The binder covers a mostly helical patch on a cyclase from Pseudomonadota, where charged side chains lie among small alanines, and reaches toward a neighbouring strand. It is an antibody Fv with a heavy chain (HC) and a light chain (LC). All structures and binding effects described here are computational predictions, not measurements.

Target sequence: MAAYSLLAADAYASDARLFVHHKVKDFKVWQKSYDSFAPEQKKAGVFKKSVYQSVDDANDVTVIHDFHDVEKAKAFATSPQLAEKMSASGLVGKPDIWITKTAEKN

Starting binder: VH: DVKLVESGGGLVKLGGSLKLSCAASGFTFSKYWMSWVRQTPEKRLELVAVIDKDGSITYYPDTVKGRFTISRDNAQNTLYLQMSSLKSEDTALYYCARLNVEYEFALDYWGQGTTLTVSS VL: DVVMTQTPLSLPVSLGDQASISCRSSQSLVLFSNQILLHWYLQKPGQSPKLLIYKASNRASGVPDRFSGSGSGTDFTLKISRVEAEDLGVYFCSQSVVFPATFGGGTKLEIK

Predicted structure:
Amino acid sequence: MAAYSLLAADAYASDARLFVHHKVKDFKVWQKSYDSFAPEQKKAGVFKKSVYQSVDDANDVTVIHDFHDVEKAKAFATSPQLAEKMSASGLVGKPDIWITKTAEKN
Amino acid sequence: DVKLVESGGGLVKLGGSLKLSCAASGFTFSKYWMSWVRQTPEKRLELVAVIDKDGSITYYPDTVKGRFTISRDNAQNTLYLQMSSLKSEDTALYYCARLNVEYEFALDYWGQGTTLTVSS
Amino acid sequence: DVVMTQTPLSLPVSLGDQASISCRSSQSLVLFSNQILLHWYLQKPGQSPKLLIYKASNRASGVPDRFSGSGSGTDFTLKISRVEAEDLGVYFCSQSVVFPATFGGGTKLEIK
């Protein structure tokens, strides 16, 4: 119980989110390619991922990768594995990539 | 007071192996990402490996991937580079360098370097 | 990999001159957050490189204010307002936007 409680508290202590926004040629083709990336994401420290489509364009995609560590998120954002996967997945134009952390309280 | 001292360089034949060490002092080693950077005989600088604070994440450029392994021992404040299947283009002066994540991965302190020469 | 191109390769100066070194990248070094991931290093004769400027314009600890960095996008400049003997050596620019970090070929600052 104590070890489980400490792990649960640590899981929420300092989360970072890596946002990736881009348009794709075909969402279903992109999704297949994206799903194959899961082992590299886990190795980089991604513990949760979410995929969203624009309500106005199903091929306008926003992806969130959640990390427990801002430094790991920053490193993953520069990684050649991410860059290679995005280029192979049928993107249109260049992606927008940015990182946030849980806002600090007063 | 940050000090990084590399050792273990030498002359090695093609296809050989060598392990480099870097002794760190003057800072809390376990709080920093670390790297190896080499300087070729032509004086070009090339990043060859990166490791996170506890060693759980490593990055390698394709030129050395599968041949080089970066590791660390936080209890001994030591960084390592295990090199194998050495090629002539691996001949270089190898630096241990500290990454500063707040400076967006700038290399804020470098050691003196240790020389690897790969001969046929 | 991101290609970093420095000019000139060699820059002869007299002590007290202003010096200007150019660095160009094969892609933008500006993040969506507007941070600029371009760094400058100085390697003095017989020494290892030392961090001089980080994130395009911020001086590292102990770096005199005669050094200034500027630029955005793909074009960057390092200026030395009055060259001193201790400034001689090879200057390298570097990017950290895409792994692996890559370096320019260097600019040697030397006495005429």

Numbering runs sequentially along each chain and follows no antibody scheme. Binder residues carry HC or LC, and residues without a prefix belong to the target.

At the start, HC W33 and HC K53 engage E71, HC E104 forms a salt bridge with K74, and HC F105 lies against K74 and A75. LC F32 rests on D96 and W98, while LC F99 makes a backbone hydrogen bond with T78 and contacts P80. Each mutant is built on the incumbent, the best design so far, and compared with it.

## HC Y59L

What does HC Y59L do in CDR-H2?

The mutant is predicted to bind far more weakly. HC Y59 lies against A75 and S79, and with leucine there the binder can no longer be placed reliably. The shorter, branched side chain may be unable to cover the helix as the flat ring does. The starting design remains the incumbent.

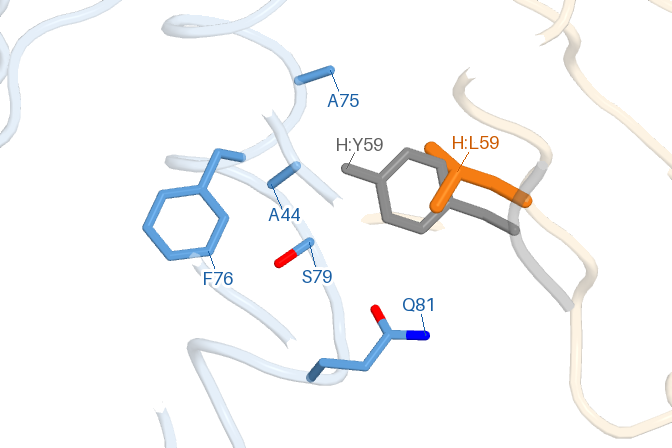
HC Y59L near target A75 and S79, with the old side chain gray, the new one orange and the target's residues blue. These views use one predicted model apiece and draw its polar contacts as dashes; the discussion ignores those that don't recur across predictions.

## HC S56G/F105M

How does HC S56G/F105M, spanning CDR-H2 and CDR-H3, compare?

It ranks much lower and is dropped. HC S56 only grazes K72, whereas HC F105 sits against K74 and A75. The mutant has no dependable modelled position. Losing the ring is a plausible cause, but glycine can also loosen a loop, and this pair cannot separate the effects.

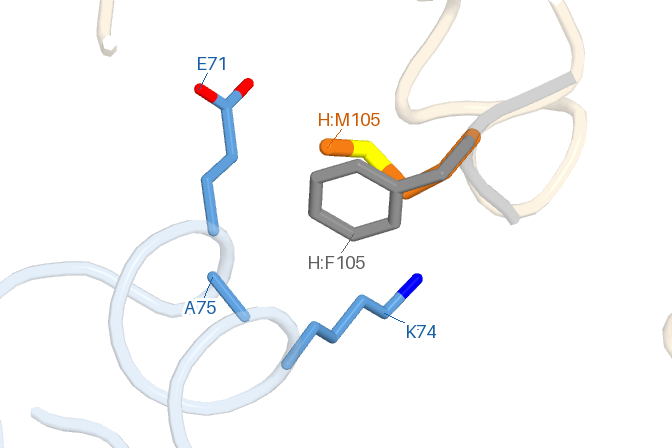
HC F105M, laid onto the earlier design's pose, with target E71, K74 and A75.

## LC L37F

What follows from LC L37F in CDR-L1?

Predicted affinity is higher, making this the incumbent. The leucine has no consistent target contact, and the phenylalanine only brushes T78. More happens nearby, where LC F32 leaves D96 and settles against A77, I97 and I99, while HC Y59 loses A75. The larger residue may act indirectly, shifting the loop so that LC F32 finds a more hydrophobic seat.

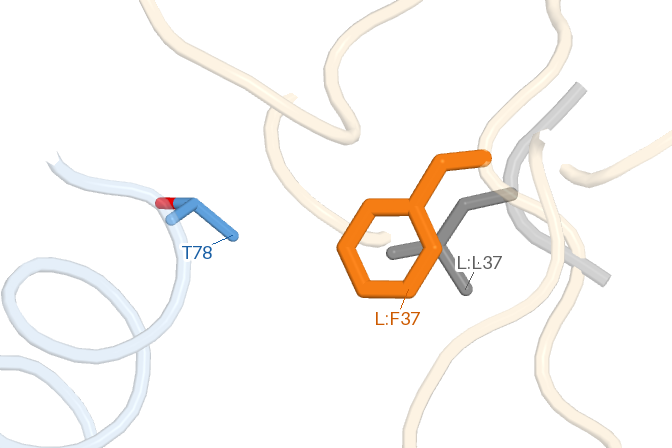
LC L37F with target T78.

## HC K53N/E104Q

What happens when HC K53N/E104Q neutralizes charges in CDR-H2 and CDR-H3?

The change is expected to reduce affinity and is not kept. In the incumbent, HC K53 forms salt bridges with D69 and E71, and HC E104 with K74. Afterward, HC N53 hydrogen-bonds to D69, HC Q104 scarcely reaches T78, and the binder sits differently. Complementary charges probably help orient it, though the share of each mutation is unknown.

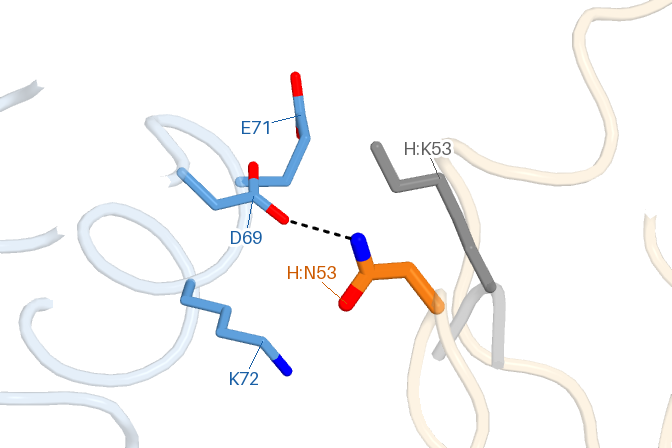
HC K53N with target D69, E71 and K72.

## HC I57A/LC F99L

How does the binder fare with HC I57A/LC F99L, in CDR-H2 and CDR-L3?

The modelled interface deteriorates sharply, so the incumbent stays. Beforehand, HC I57 contacts A44 and K72, and LC F99 rests on P80 while bonding to T78 through the backbone. The mutant yields no trustworthy arrangement. Both mutations remove nonpolar surface, and either could be responsible.

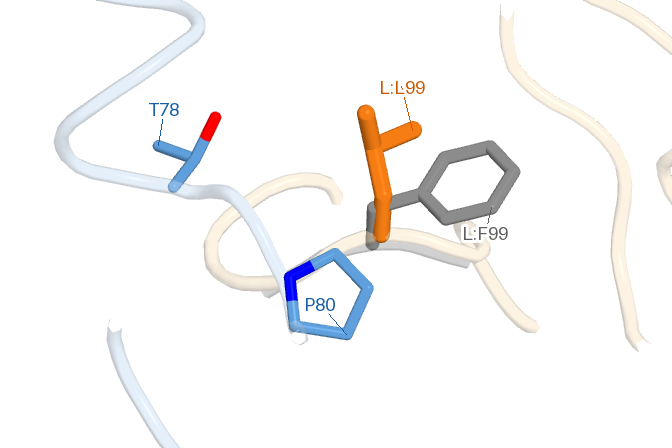
LC F99L with target T78 and P80.

## LC S96H

What is the effect of LC S96H in CDR-L3?

The mutant ranks lower and is set aside. Serine and histidine alike make only glancing contact with T78, so the contacts do not explain the result. The bulkier ring might crowd the binder's own loops.

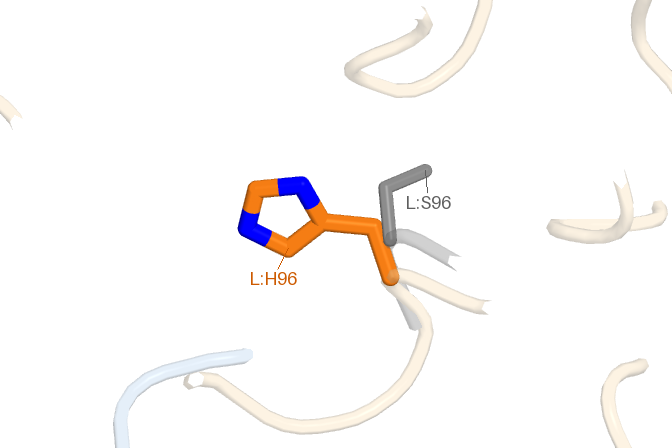
LC S96H, with no target residue close enough to be drawn.

## LC S28R/S33N

What comes of LC S28R/S33N, both in CDR-L1?

This pair is predicted to bind more tightly and becomes the incumbent. Neither serine has a lasting target contact. LC N33 now lies against W98, makes a backbone-to-backbone hydrogen bond with I97 and also hydrogen-bonds to the backbone of I99. LC R28 comes near K94, a like charge that offers no obvious benefit.

Elsewhere, LC L31 gains A77 and T78, the HC V101 backbone bonds to K74, and LC F99 loses P80. The asparagine's hold on the strand looks the likelier source of the gain, but the mutations arrive together.

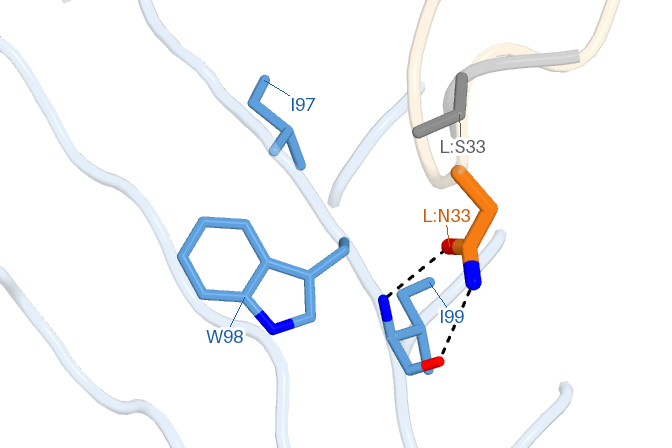
LC S33N with target I97, W98 and I99.

## LC N33I

What if LC N33I places a nonpolar side chain in CDR-L1?

Predicted affinity is much lower, and asparagine stays. Isoleucine only skims I97 and W98, and the hydrogen bonds to the strand disappear, as does the bond from HC V101 to K74. New contacts of LC L31 with I97 and LC F99 with P80 do not compensate. Although the strand's side chains are hydrophobic, its backbone seems to call for a polar partner.

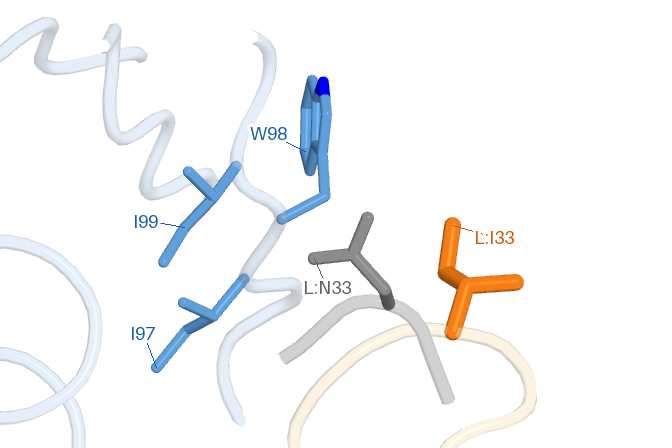
LC N33I with target I97, W98 and I99.

## HC F105Y/LC N33L

Where does HC F105Y/LC N33L, in CDR-H3 and CDR-L1, stand?

It ranks far below the incumbent and is discarded. HC F105 covers K74 and A75 and LC N33 holds the strand, but the mutant cannot be positioned with confidence. Tyrosine adds a hydroxyl that may be hard to accommodate, while leucine removes a hydrogen-bonding amide. The pair gives no verdict on tyrosine alone.

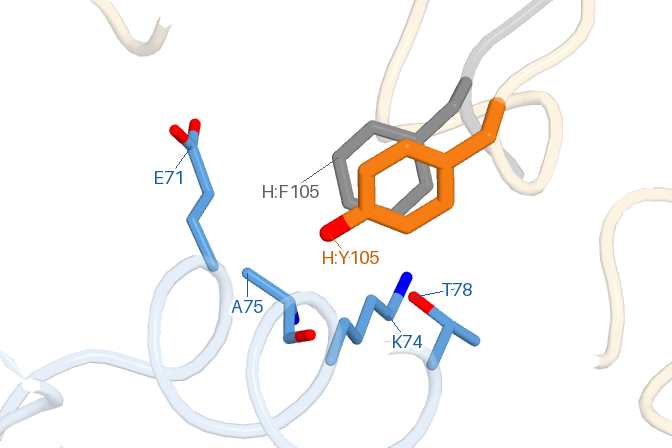
HC F105Y with target E71, K74, A75 and T78.

## LC F99N

What does LC F99N bring to CDR-L3?

Predicted affinity is about the same, so the incumbent is retained. Asparagine preserves the backbone bond with T78 and adds a hydrogen bond of its own to that residue. HC S56 now bonds to K72, and HC Y59 bonds to the A75 backbone and contacts P80, while HC F105 loses A75. The new polar contacts may roughly offset what is given up.

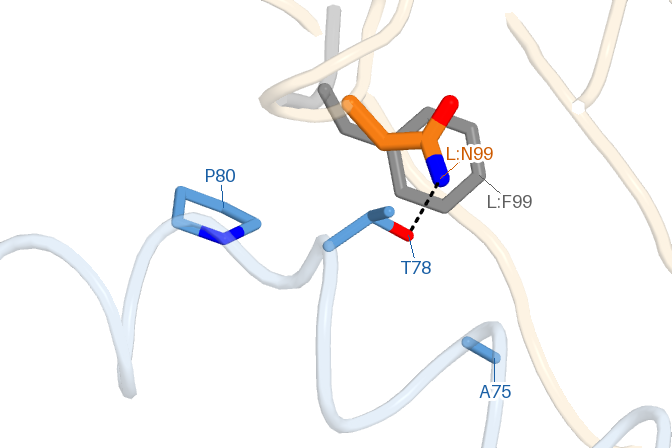
LC F99N with target A75, T78 and P80.

## LC F32Y

How does adding a hydroxyl through LC F32Y affect CDR-L1?

The modelled interface improves, and this mutant takes over as incumbent. Tyrosine lies against K74, A77, I97 and I99, just as phenylalanine does, so the contacts leave the gain unexplained. The hydroxyl may suit a partly exposed site while the ring preserves the hydrophobic fit.

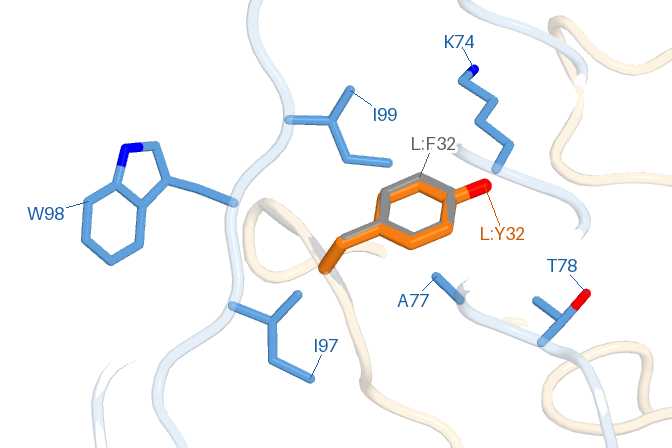
LC F32Y with target K74, A77, I97 and I99.

## HC V101D

What results from HC V101D in CDR-H3?

It is expected to reduce affinity greatly and is not carried forward. Valine nestles against E71 and K74, and its backbone bonds to K74. With aspartate, no reliable complex emerges. Although K74 could offer a partner charge, repulsion from E71 and the cost of burying a carboxylate probably dominate.

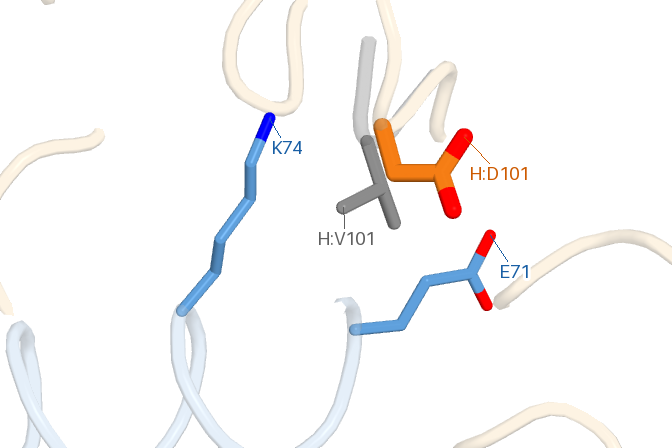
HC V101D, laid onto the earlier design's pose, with target E71 and K74.

## LC F99L

What does LC F99L do by itself?

The mutant is predicted to bind much more weakly, and phenylalanine stays. LC F99 bonds to T78 through its backbone, which leucine could in principle also do, yet the binder's placement becomes uncertain. Asparagine was tolerated on the previous incumbent, so a ring is not always required. Perhaps leucine supplies neither the ring's shape nor the amide's compensating bond.

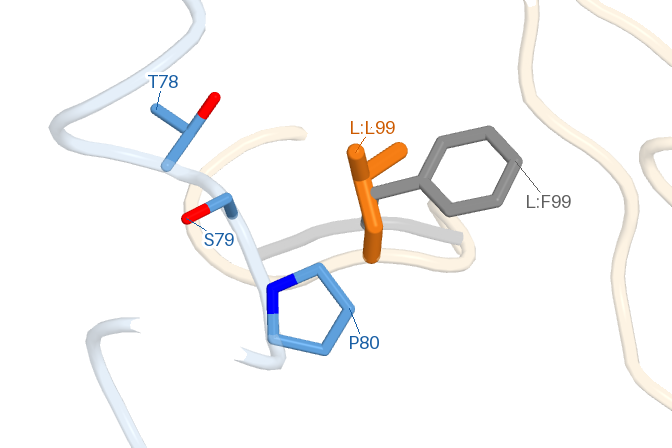
LC F99L, laid onto the earlier design's pose, with target T78, S79 and P80.

## LC N33L

How does LC N33L perform on its own?

It ranks much lower, leaving the incumbent in place. Leucine keeps the backbone bond with I97 and the contact with W98, but loses the hydrogen bond to the I99 backbone. Since leucine and asparagine are similar in size, this points to the amide as the important feature, consistent with the isoleucine result.

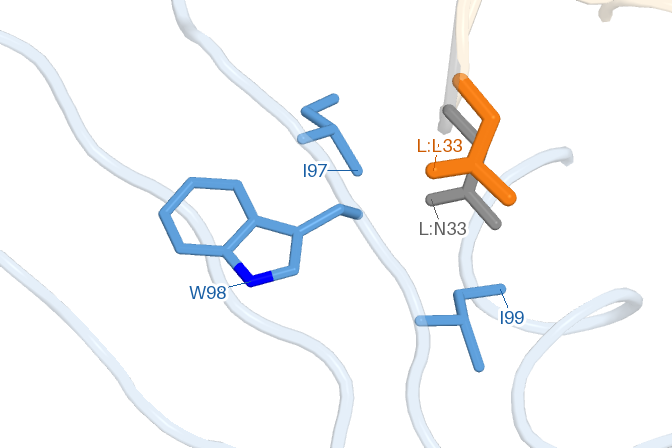
LC N33L with target I97, W98 and I99.

## HC W33H/LC P100L

What happens with HC W33H/LC P100L, in CDR-H1 and CDR-L3?

Predicted affinity is lower, and neither mutation is kept. HC W33 hydrogen-bonds to E71 and covers E71 and A75, which the smaller histidine hardly reaches. LC L100 contacts P80, where proline has no regular partner.

HC D52 and HC D54 gain salt bridges with K72, and HC Y59 gains P80, but HC I57 loses its contact with K72 and HC V101 its backbone bond to K74. The lost tryptophan surface may outweigh the additions, although removing proline could also disturb its loop.

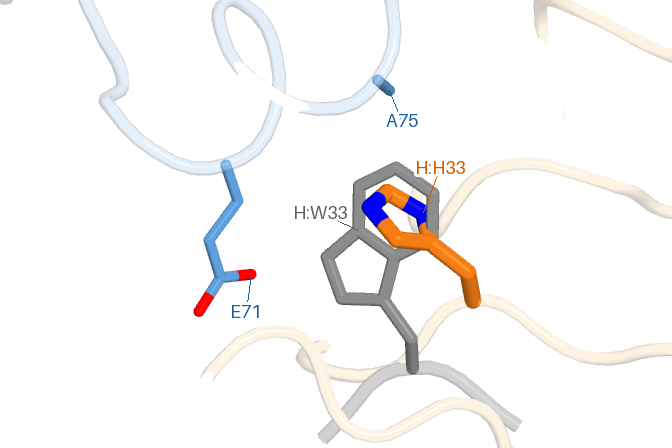
HC W33H with target E71 and A75.

## HC S56L/LC R28K

How does HC S56L/LC R28K, in CDR-H2 and CDR-L1, turn out?

The modelled interface deteriorates, so the incumbent holds. HC S56 lightly touches K72, while leucine finds no stable partner. LC K28 remains near the like charge of K94, as arginine does, and LC V98 loses its contact with P80. These modest differences do not reveal which mutation matters.

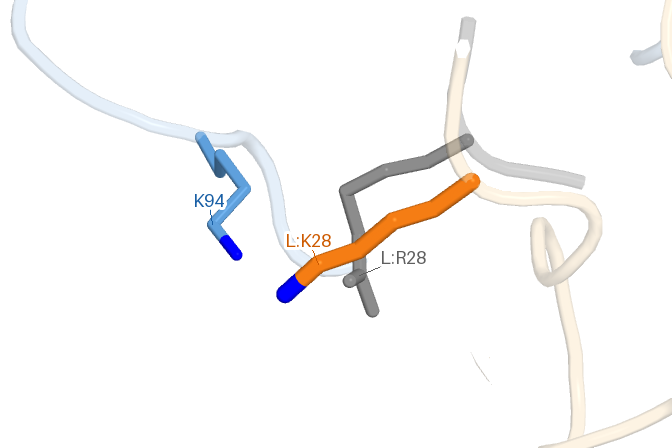
LC R28K with target K94.

## HC F105M

What is the effect of HC F105M alone?

The mutant ranks far lower and is dropped. Without the ring against K74 and A75, the binder has no convincing modelled position. Methionine is hydrophobic too, so the site seems to favor phenylalanine's flat, rigid shape. This mutation could by itself account for the earlier HC S56G/F105M result.

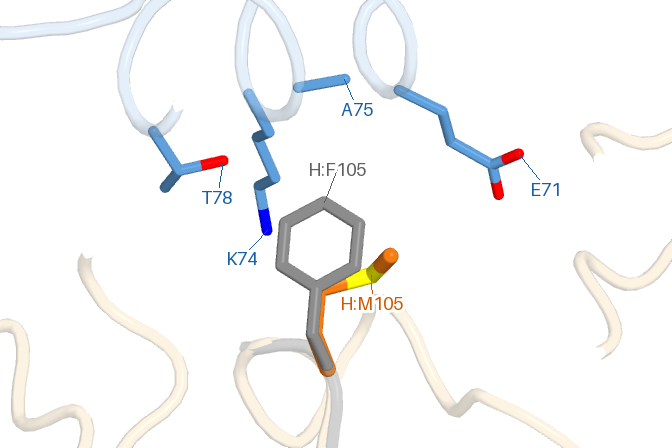
HC F105M, laid onto the earlier design's pose, with target E71, K74, A75 and T78.

## LC L31I/N33F

What does LC L31I/N33F do in CDR-L1?

It is predicted to bind far more weakly and is not adopted. LC I31 retains leucine's contacts with A77 and T78 and adds I97, and HC Y59 gains P80. LC F33, however, merely grazes I97, with the strand hydrogen bonds and the W98 contact gone. The earlier single mutants make the loss of asparagine the likelier cause, though LC L31I is untested alone.

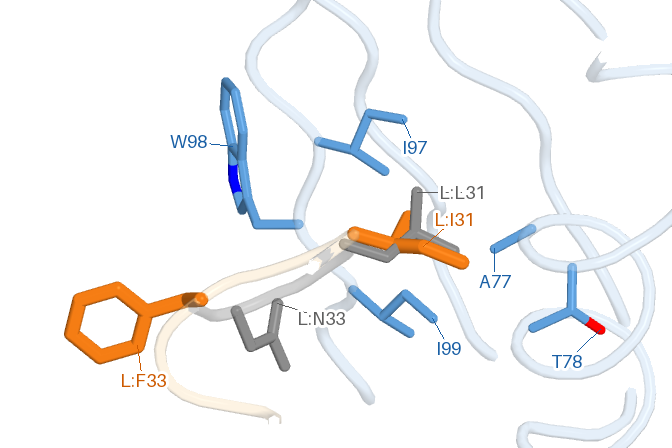
LC L31I/N33F with target A77, T78, I97, W98 and I99.

## What this surface favors

The best design overall carries LC S28R/F32Y/S33N/L37F, all in CDR-L1, with the HC unchanged. It ranks far higher than the start, and its predicted interface is moderately confident.

Final binder: VH: DVKLVESGGGLVKLGGSLKLSCAASGFTFSKYWMSWVRQTPEKRLELVAVIDKDGSITYYPDTVKGRFTISRDNAQNTLYLQMSSLKSEDTALYYCARLNVEYEFALDYWGQGTTLTVSS VL: DVVMTQTPLSLPVSLGDQASISCRSSQRLVLYNNQIFLHWYLQKPGQSPKLLIYKASNRASGVPDRFSGSGSGTDFTLKISRVEAEDLGVYFCSQSVVFPATFGGGTKLEIK

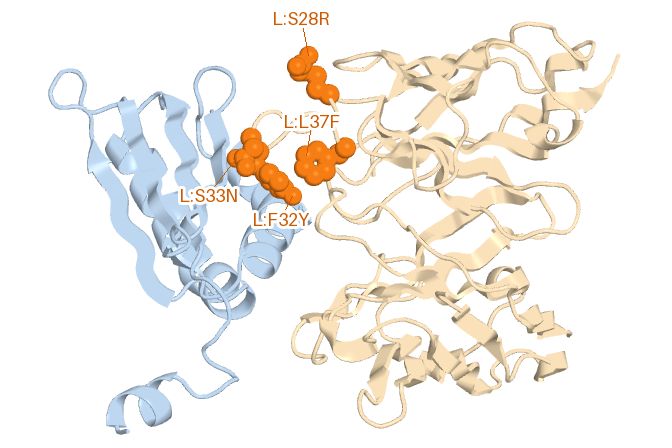
The whole final complex, with the target pale blue, the binder pale orange and side chains that differ from the start as orange spheres.

Along the helix, the predictions favor phenylalanine at HC 105 over K74 and A75, and uncharged valine at HC 101 beside E71 and K74. They also favor keeping HC W33 and HC K53 on E71, HC I57 on K72 and HC E104 opposite K74, though these were only changed in pairs. Tyrosine is preferred to leucine at HC 59. At LC 99, whose backbone bonds to T78, phenylalanine or asparagine serves.

At the strand, the predictions favor asparagine at LC 33 to hydrogen-bond with the backbone of I97 and I99, and tyrosine at LC 32 against K74, A77, I97 and I99. Phenylalanine at LC 37 appears to support this arrangement indirectly. LC R28 is carried along without evidence of a benefit of its own.

The predictions argue against nonpolar replacements at LC 33, aspartate at HC 101, methionine at HC 105, leucine at LC 99, histidine at LC 96, and neutralizing HC K53 and HC E104 together. Across this surface, they favor matched shape and hydrogen bonding over hydrophobicity alone.